The target is a MoaB/Mog domain-containing protein from Thermocladium.

Target sequence: MFKPSHESPRVEPVFGILIISDSRFRQYLNEGNYGDESGSAAMELLHGVGRTYNPVLVPNNPDSIRGAIATLQSMGANVIITIGGTGVGKRDITVDVVGKLCDKRVDGFGEAFRRLSEAELGPHAFMSRACACVVGDSIIFCLPGSPGAVKLAINSLIKPVILHLLGELIR

Starting nanobody, numbered sequentially along the chain: QVQLQESGGGLVQAGGSLRLSCAASGSIFIGDIIGWYRQAPGKQRELVAVIQFRNTIYADSVKGRFTISRDNAKNTVYLQMDSLRPEDTAVYYCNALVQGPRPGDYWGQGTQVTVSS

Predicted complex (target, then binder):
């Protein structure tokens, strides 16, 4: 089976959304629901781009983050968007956990995200550790928790390139 | 649709042990939050213990005495309750917060645990 050197094969996106938040997790345990502006925004923006699973919520716990990523992959997610845990605080562990899973870093994503973020955040943009990593057959995008950050990443960076990127992963 | 069936409740003397089981049927996603809440007469329902993947969370009042575990092959969650005290007397409910493609909040019917002096 051969693929042309100048064209990537078409791969249908299957999106997993992982929300990482201790406070929302606590709310979920106590109330059976939680507020999810950022996950809802991601769902809306990805509509029509590919199959998108409802968000999965985990706390800032390495086993939970790894377990959720592995489970989403087993369900067929080839694009995983994590929301939360990209700062520099002690409890901001998403980038560190994903980094240990990472086969190939896609450094250009984080660079582009921070450059675009400067329009709204000025110098505070550099405090975000937002990143992208190839993990197995999936690309994982690690985003800040705010709805604004999620909308920026999806509209300006992920949607424009995701079909080509997925084709490149299996070439 | 998820159905939860608790078993293992009963009467036990203080200092004794019980093991509760919660058998789940229907669509269970491994990332679901499954565990135990309890309600004593006249009190609000309170968290006892939950498990998600390998992460376990316990109420302070039961840490060191109760252990939650899961058997994925049997789709069953267990609560091992040791060093039981009269204040542990309550109806114990299995709960599943199901996430992913088919979210929902599911409860068992409850099982009575009574700890006598």
């Amino acid at each position: 089976m051969f693929k042309p050197s100048h064209e990537s094969p078409r791969v249908e996106p299957v999106f997993g959304i992982l929300i990482i938040s201790d406070s929302r997790f606590r709310q979920y345990l106590n109330e059976g629901n939680y507020g999810d502006e950022s996950g809802s925004a991601a769902m809306e923006l990805l509509h029509g781009v590919g199959r998108t699973y409802n968000p999965v919520l985990v706390p800032n716990n390495p086993d939970s983050i790894r377990g959720a990523i592995a489970t989403l992959q087993s369900m067929g997610a080839n694009v995983i968007i994590t929301i939360g845990g990209t700062g520099v605080g002690k409890r901001d562990i998403t980038v560190d956990v994903v980094g240990k899973l990472c086969d190939k870093r896609v450094d250009g994503f984080g660079e582009a995200f921070r450059r675009l973020s400067e329009a709204e955040l000025g110098p505070h943009a550099f405090m975000s550790r937002a990143c992208a990593c190839v993990v197995g057959d999936s690309i994982i995008f690690c985003l800040p928790g705010s709805p604004g950050a999620v909308k920026l990443a999806i509209n300006s960076l992920i949607k424009p390139v995701i079909l080509h990127l997925l084709g490149e992963l299996i070439r | 649709q998820v159905q939860l069936q608790e078993s293992g409740g009963g009467l036990v003397q203080a200092g004794g042990s019980l093991r509760l089981s919660c058998a789940a049927s229907g669509s269970i996603f491994i990332g679901d939050i499954i565990g135990w809440y309890r309600q004593a007469p006249g009190k609000q329902r309170e968290l006892v213990a939950v498990i998600q993947f390998r992460n376990t969370i316990y109420a302070d009042s039961v840490k060191g005495r109760f252990t939650i575990s899961r058997d994925n092959a049997k789709n069953t969650v267990y609560l091992q309750m040791d060093s039981l005290r009269p204040e542990d007397t309550a109806v114990y409910y299995c709960n599943a917060l199901v996430q992913g493609p088919r979210p929902g909040d599911y409860w068992g019917q409850g099982t009575q645990v009574t700890v006598s002096s």

The structures and effects I describe came from prediction, not measurement, and real binding may differ.

We began with tyrosine in place of Asn55, in the binder's CDR2, and predicted binding improved. The asparagine had packed only against the target's Asn61. Tyrosine kept that contact and reached Phe25 and Pro59 as well, so I suspect its ring covered a nonpolar surface that the small amide could not. This design became the template, my word for the best design so far, on which each new one was built and against which it was judged.

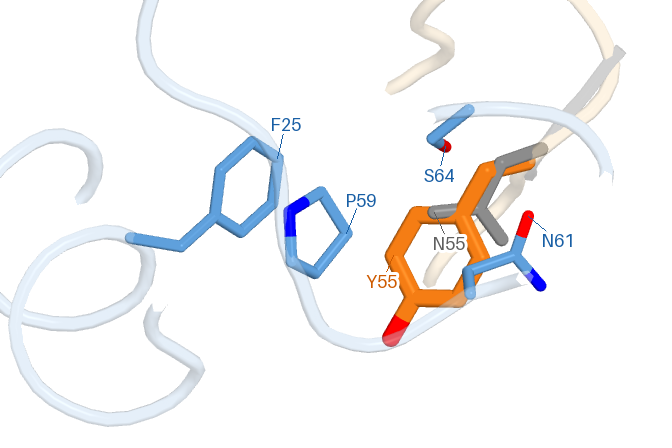
Tyrosine (orange) in place of Asn55 (gray), with the target's Phe25, Pro59, Asn61 and Ser64 in blue. In every panel, a dashed line is a polar contact in that particular model; the description keeps to bonds found in a majority of the models.

Next came tryptophan in place of Phe53 and tyrosine in place of Ile57, both in CDR2. The way I see it, the pair was a large loss for predicted binding. Phe53 had rested on the target's Gly67 and Ala68, and Ile57 on its Phe25. Now the binder took a different pose, with Trp53 hydrogen-bonding to the target's Tyr28 and Tyr57 lying against its Thr71 and Ser74. Perhaps the larger rings did not fit the original arrangement, though I cannot single out either.

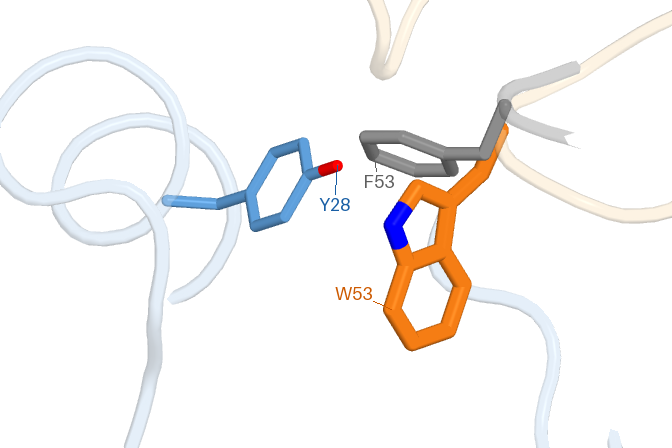
Tryptophan in place of Phe53 near the target's Tyr28, with the old binder laid onto the new pose.

When threonine in place of Phe53 was set against the template, the predicted advantage went to the template. Threonine only grazed the target's Asp63 and Ser64, giving up Gly67 and Ala68. Such small residues leave a flat patch on a helix, which probably suits a phenyl ring. New contacts elsewhere, including a salt bridge from the binder's Arg54 to the target's Asp63, did not compensate.

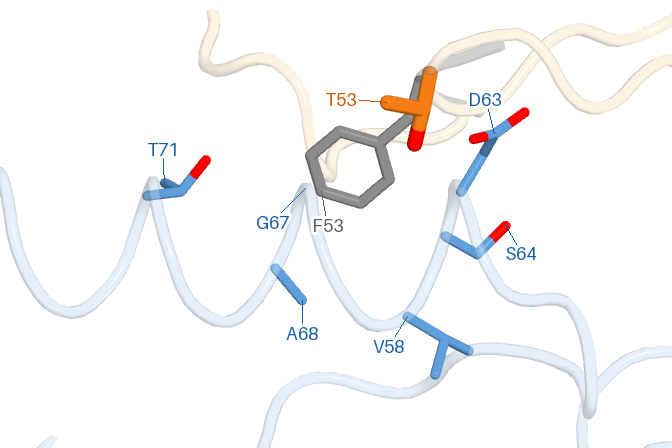
Threonine in place of Phe53, with the target's Asp63, Ser64, Gly67 and Ala68.

With leucine in place of Phe53 and asparagine in place of Tyr55, computed affinity declined steeply from the template. The binder could not be placed reliably, so I have no new contacts to describe. Both CDR2 rings had been removed, and returning to Asn55 undid the earlier gain, so leucine's own share remained unknown.

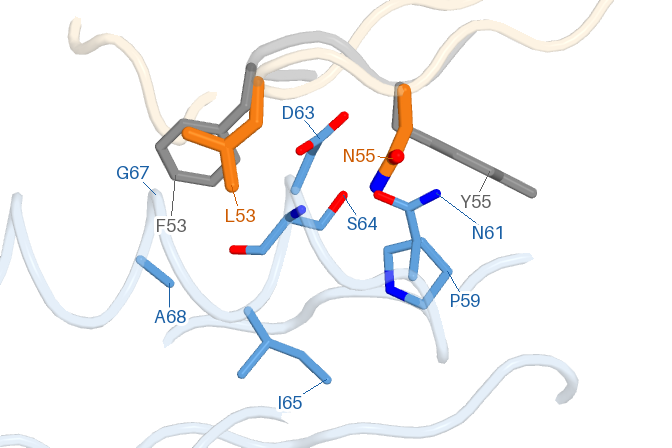
Leucine in place of Phe53 and asparagine in place of Tyr55, laid onto the template's pose near the target's Pro59, Asn61, Gly67 and Ala68.

Introducing methionine in place of Gln52, also in CDR2, lowered the expected affinity. Glutamine had hydrogen-bonded to the backbone of Leu57, in a strand of the target. Methionine packed against the target's Phe25 and Val58 but had no amide to make that bond. I infer that the backbone bond was worth more than the added nonpolar contact.

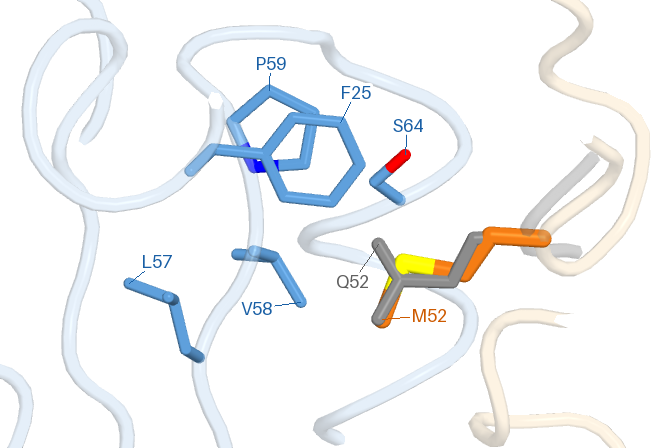
Methionine in place of Gln52, with the target's Phe25, Leu57 and Val58.

In CDR3, asparagine in place of Leu97 came with serine in place of Asp105, and modelled binding deteriorated sharply. Leucine had spanned the target's Tyr28, Leu29 and Gly32, whereas asparagine kept only Tyr28. Ser105 lost the aspartate's contact with that same Gly32, and the binder's Gln99 left the target's Val56. The thinner packing may explain the result, but either mutation could have been responsible.

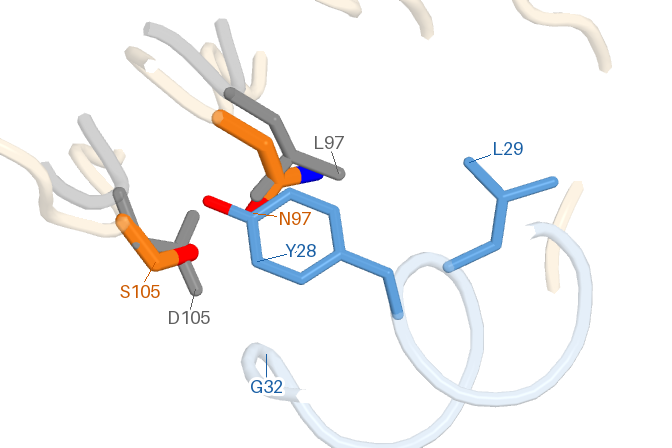
Asparagine in place of Leu97 and serine in place of Asp105, with the target's Tyr28, Leu29 and Gly32.

With alanine in place of Ile33, in CDR1, and again asparagine in place of Leu97, predicted binding worsened greatly. Isoleucine had covered the target's Phe25, Tyr28 and Leu29, and alanine reached only Tyr28. Asn97 also retreated to that tyrosine, adding a hydrogen bond to it through its own backbone. Two hydrophobic side chains had been withdrawn from one patch, and the new polar contacts apparently could not replace them.

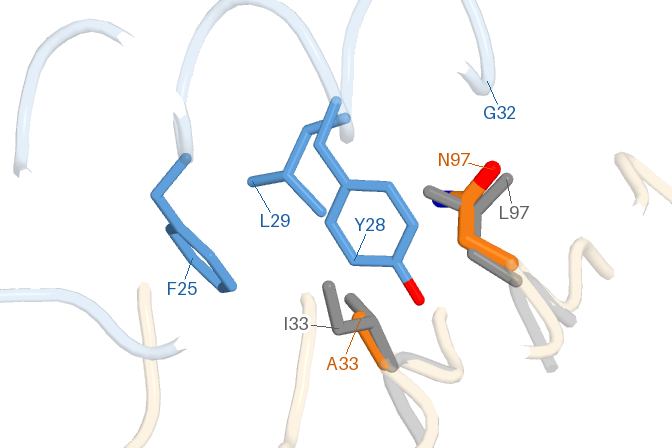
Alanine in place of Ile33 and asparagine in place of Leu97, with the target's Phe25, Tyr28, Leu29 and Gly32.

Glutamate in place of Ile30, in CDR1, was to my eye a non-event for predicted binding. Isoleucine had only brushed the target's Thr71, and glutamate made no lasting contact. At the rim of an interface a charge can face the water, which is probably why it was tolerated. The template stayed as it was.

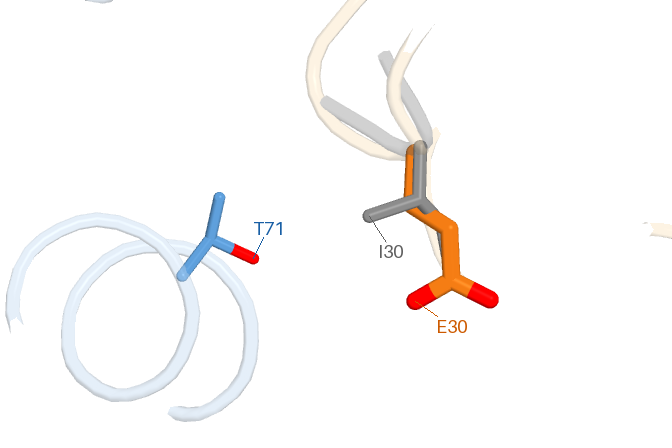
Glutamate in place of Ile30, near the target's Thr71.

Methionine in place of Tyr55 with glutamine in place of Leu97 then faced the template, which held a large predicted advantage. Methionine touched the same target residues as tyrosine: Phe25, Pro59 and Asn61. Glutamine kept the target's Tyr28 and made hydrogen bonds to it and to the Leu29 backbone, but no longer packed against Leu29 or Gly32. Losing a ring or putting an amide on a nonpolar patch could each have been costly, and this design did not separate them.

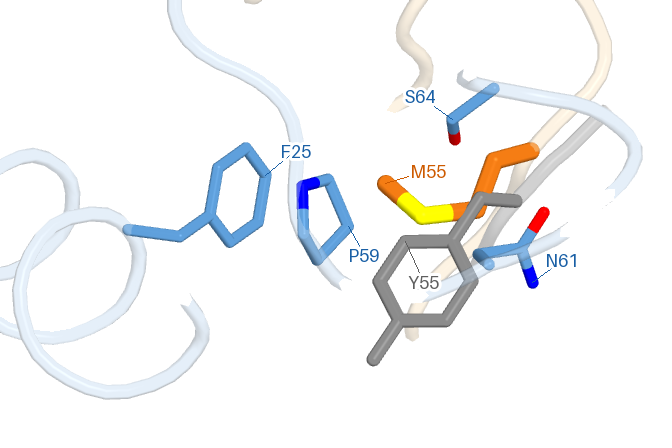
Methionine in place of Tyr55, with the target's Phe25, Pro59, Asn61 and Ser64.

For glutamate in place of Ile57 with leucine in place of Pro101, computed affinity improved over the template. In CDR2, packing against the target's Phe25 gave way to a salt bridge with its Arg26. In CDR3, proline had hardly met the target's Asn54, while leucine packed against Tyr53 and hydrogen-bonded to Asn54 through its backbone. The binder's Gly100 and Pro103 also gained contacts with Asn54, although its Ile33 and Leu97 slipped off the target's Leu29. The charge pair and the better-seated loop were both plausible causes, and both mutations went into the new template.

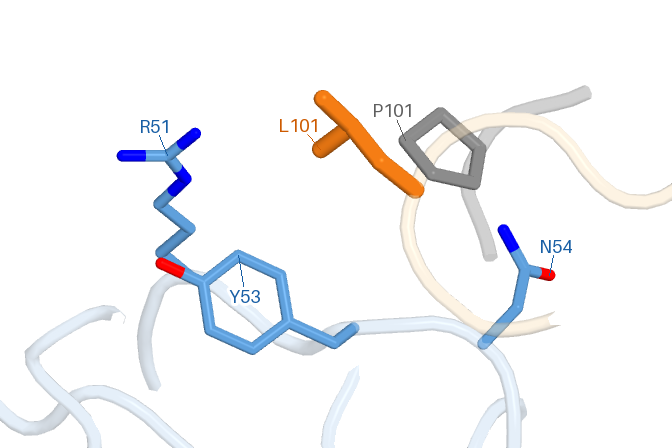
Leucine in place of Pro101, with the target's Arg51, Tyr53 and Asn54.

Putting threonine in place of Ile33 reduced the predicted affinity. In this template isoleucine touched the target's Phe25 and Tyr28, and threonine kept only Phe25. Among other shifts, the binder's Gly100 lost its backbone-to-backbone bond with the target's Asn54. Threonine is branched like isoleucine but smaller and more polar, probably a poorer partner for two aromatic rings.

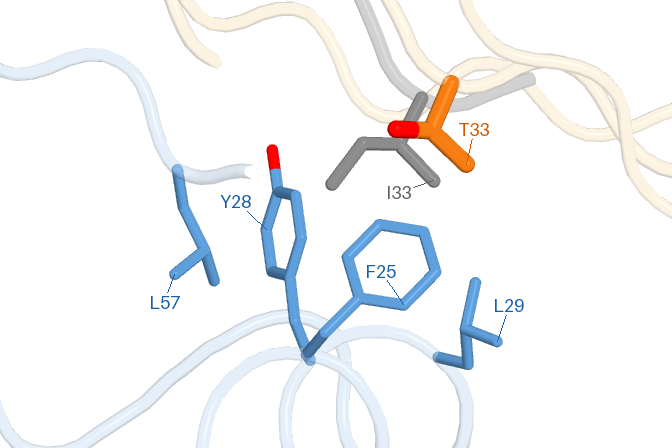
Threonine in place of Ile33, with the target's Phe25, Tyr28, Leu29 and Leu57.

Phenylalanine in place of Ile33 arrived with tyrosine in place of Asp105, and modelled binding fell far below the template's. Phenylalanine still touched the target's Phe25 and Tyr28. Asp105 had by now been hydrogen-bonding to that Tyr28, and its replacement packed against the target's Gly32 instead. The lost bond or crowding by the new rings might have mattered, but the contacts did not settle it.

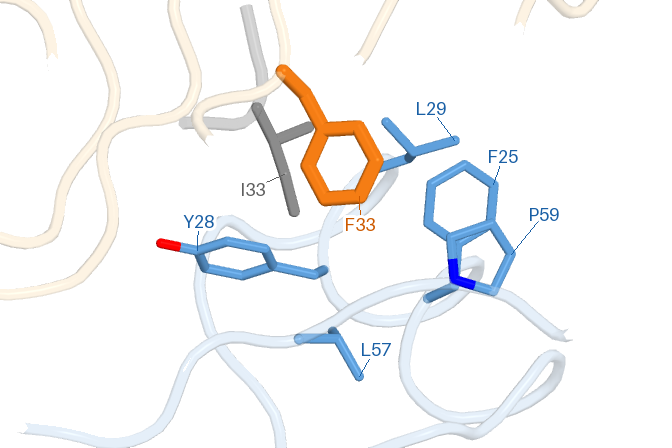
Phenylalanine in place of Ile33, with the target's Phe25, Tyr28 and Leu29.

With leucine in place of Ile33, expected binding held. Leucine kept the target's Phe25 and Tyr28 and added Leu29, while small contacts elsewhere came and went. I took this to mean that an aliphatic side chain of this size served with either branching pattern. The template kept its isoleucine.

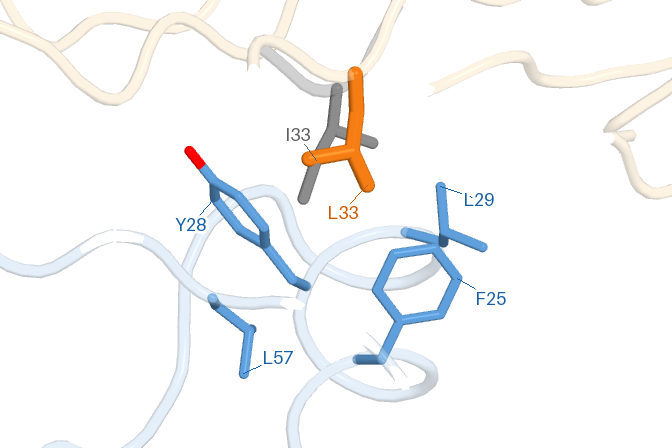
Leucine in place of Ile33, with the target's Phe25, Tyr28, Leu29 and Leu57.

Then came tryptophan in place of Asn95, at the base of CDR3, which I read as a large predicted loss. Asparagine had hydrogen-bonded to the target's Tyr28, and tryptophan made only glancing contact with Leu29. Two binder framework residues also lost their hold on that leucine: Tyr37 its bond to the backbone, and Leu47 its packing. The bulky ring may have pushed this side of the interface apart.

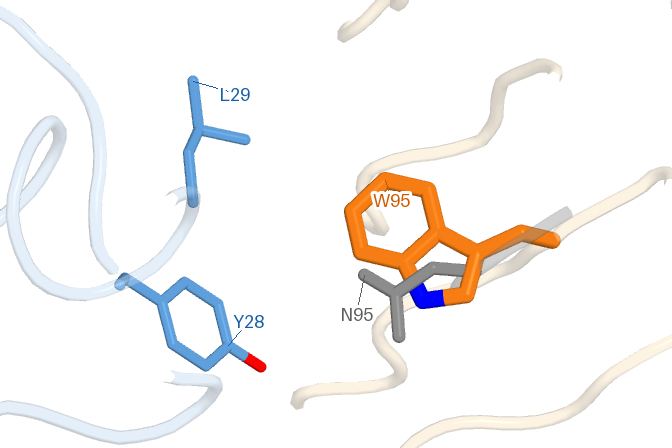
Tryptophan in place of Asn95, with the target's Tyr28 and Leu29.

Between the template and a design with isoleucine in place of Val50 and tryptophan in place of Gln99, the prediction strongly favored the template. Ile50, in CDR2, added the target's Phe25 to its contact with Leu29. Trp99, in CDR3, spread across the target's Tyr53 to Val56, Leu72 and Met75, but gave up glutamine's hydrogen bond to the Leu57 backbone. So more contact did not mean a better design. As at position 52, I suspect the missing bond, though neither mutation was tested alone.

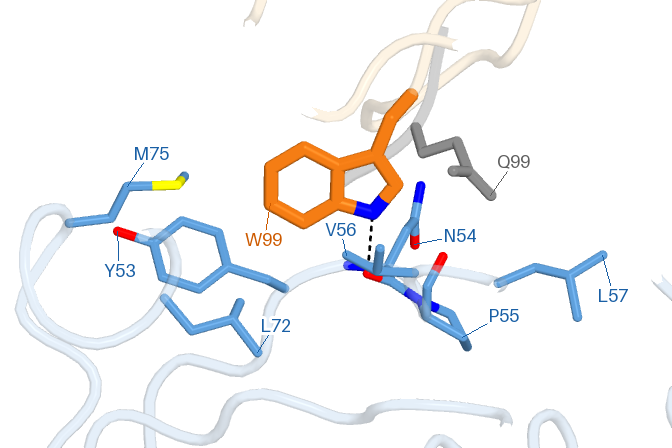
Tryptophan in place of Gln99, with the target's Tyr53 to Leu57, Leu72 and Met75.

For methionine in place of Leu97, computed affinity showed no real departure from the template. Both side chains packed against the target's Tyr28, so one nonpolar chain seemed to stand in for the other. Leucine stayed in the template.

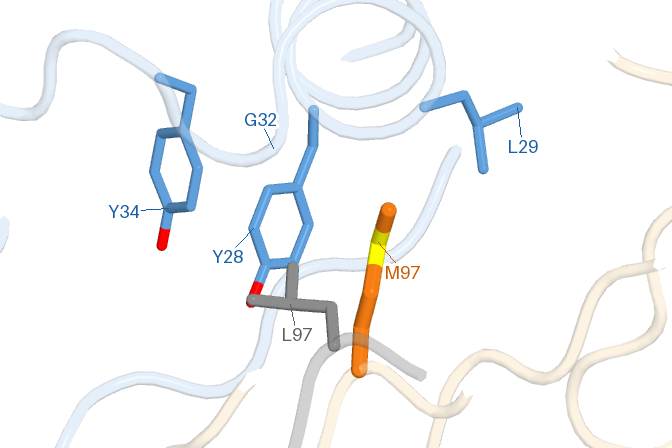
Methionine in place of Leu97, with the target's Tyr28, Leu29, Gly32 and Tyr34.

Introducing lysine in place of Leu97 together with leucine in place of Gly100 raised the predicted affinity. Lysine kept the target's Tyr28 and regained Leu29, presumably through the hydrocarbon part of its long side chain. Leu100 preserved glycine's backbone bonds to the target's Asn54 and added packing against Val56 and Met75, where glycine had no side chain to offer. I could not divide the credit, and both mutations entered the template.

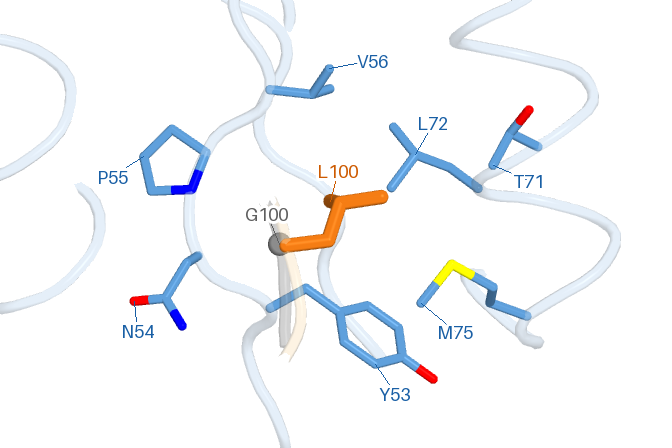
Leucine in place of Gly100, with the target's Asn54, Val56 and Met75.

With isoleucine in place of Lys97, modelled binding deteriorated relative to the template. Isoleucine touched the target's Tyr28 but lost Leu29. Lysine was thus preferred to a more hydrophobic residue, perhaps because a side chain branched close to the backbone lacked the reach or flexibility. Lysine stayed.

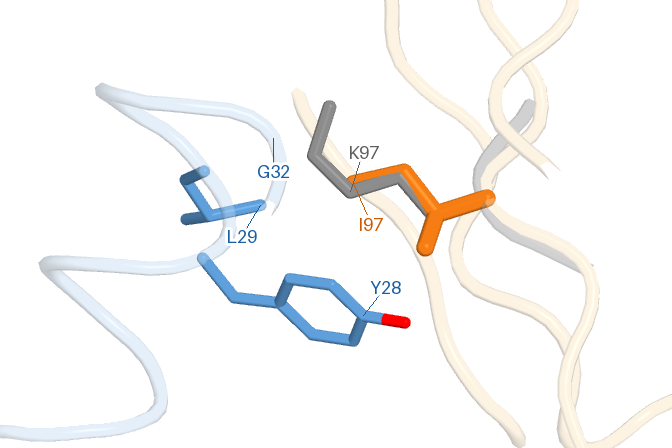
Isoleucine in place of Lys97, with the target's Tyr28, Leu29 and Gly32.

The best design overall therefore carried Tyr55, Glu57, Lys97, Leu100 and Leu101. It was predicted to bind far better than the starting nanobody, with a confidently modelled interface.

Its sequence: QVQLQESGGGLVQAGGSLRLSCAASGSIFIGDIIGWYRQAPGKQRELVAVIQFRYTEYADSVKGRFTISRDNAKNTVYLQMDSLRPEDTAVYYCNAKVQLLRPGDYWGQGTQVTVSS

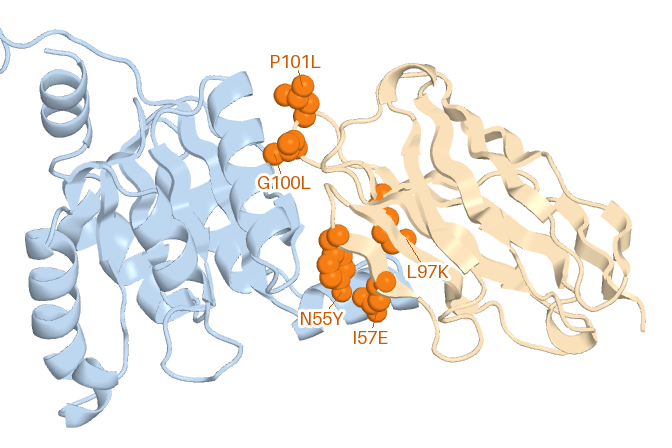
The final complex, with the target pale blue, the binder pale orange and the side chains that differ from the start as orange spheres.

So what does this target want from a binder? Over its Phe25, Tyr28 and Leu29, the predictions favored isoleucine or leucine at binder position 33 and lysine at 97, where leucine and methionine had been interchangeable. The binder's Tyr37, Leu47 and Val50 supported this patch at Leu29. In CDR2 they favored phenylalanine at 53, over the target's Gly67 and Ala68, and tyrosine at 55, against its Phe25, Pro59 and Asn61. They also favored keeping the binder's Gln52 and, less certainly, Gln99, both bonded to the target's Leu57 backbone.

Glu57 opposite the target's Arg26, and leucines at 100 and 101 around its Tyr53, Asn54, Val56 and Met75, were favored too, although each arrived as part of a pair. The predictions went against threonine at binder positions 33 and 53, tryptophan at 95, isoleucine at 97, and trading a backbone hydrogen bond for more packing. Designs with asparagine or glutamine at 97, or without Asp105, also fared poorly, though always alongside another mutation.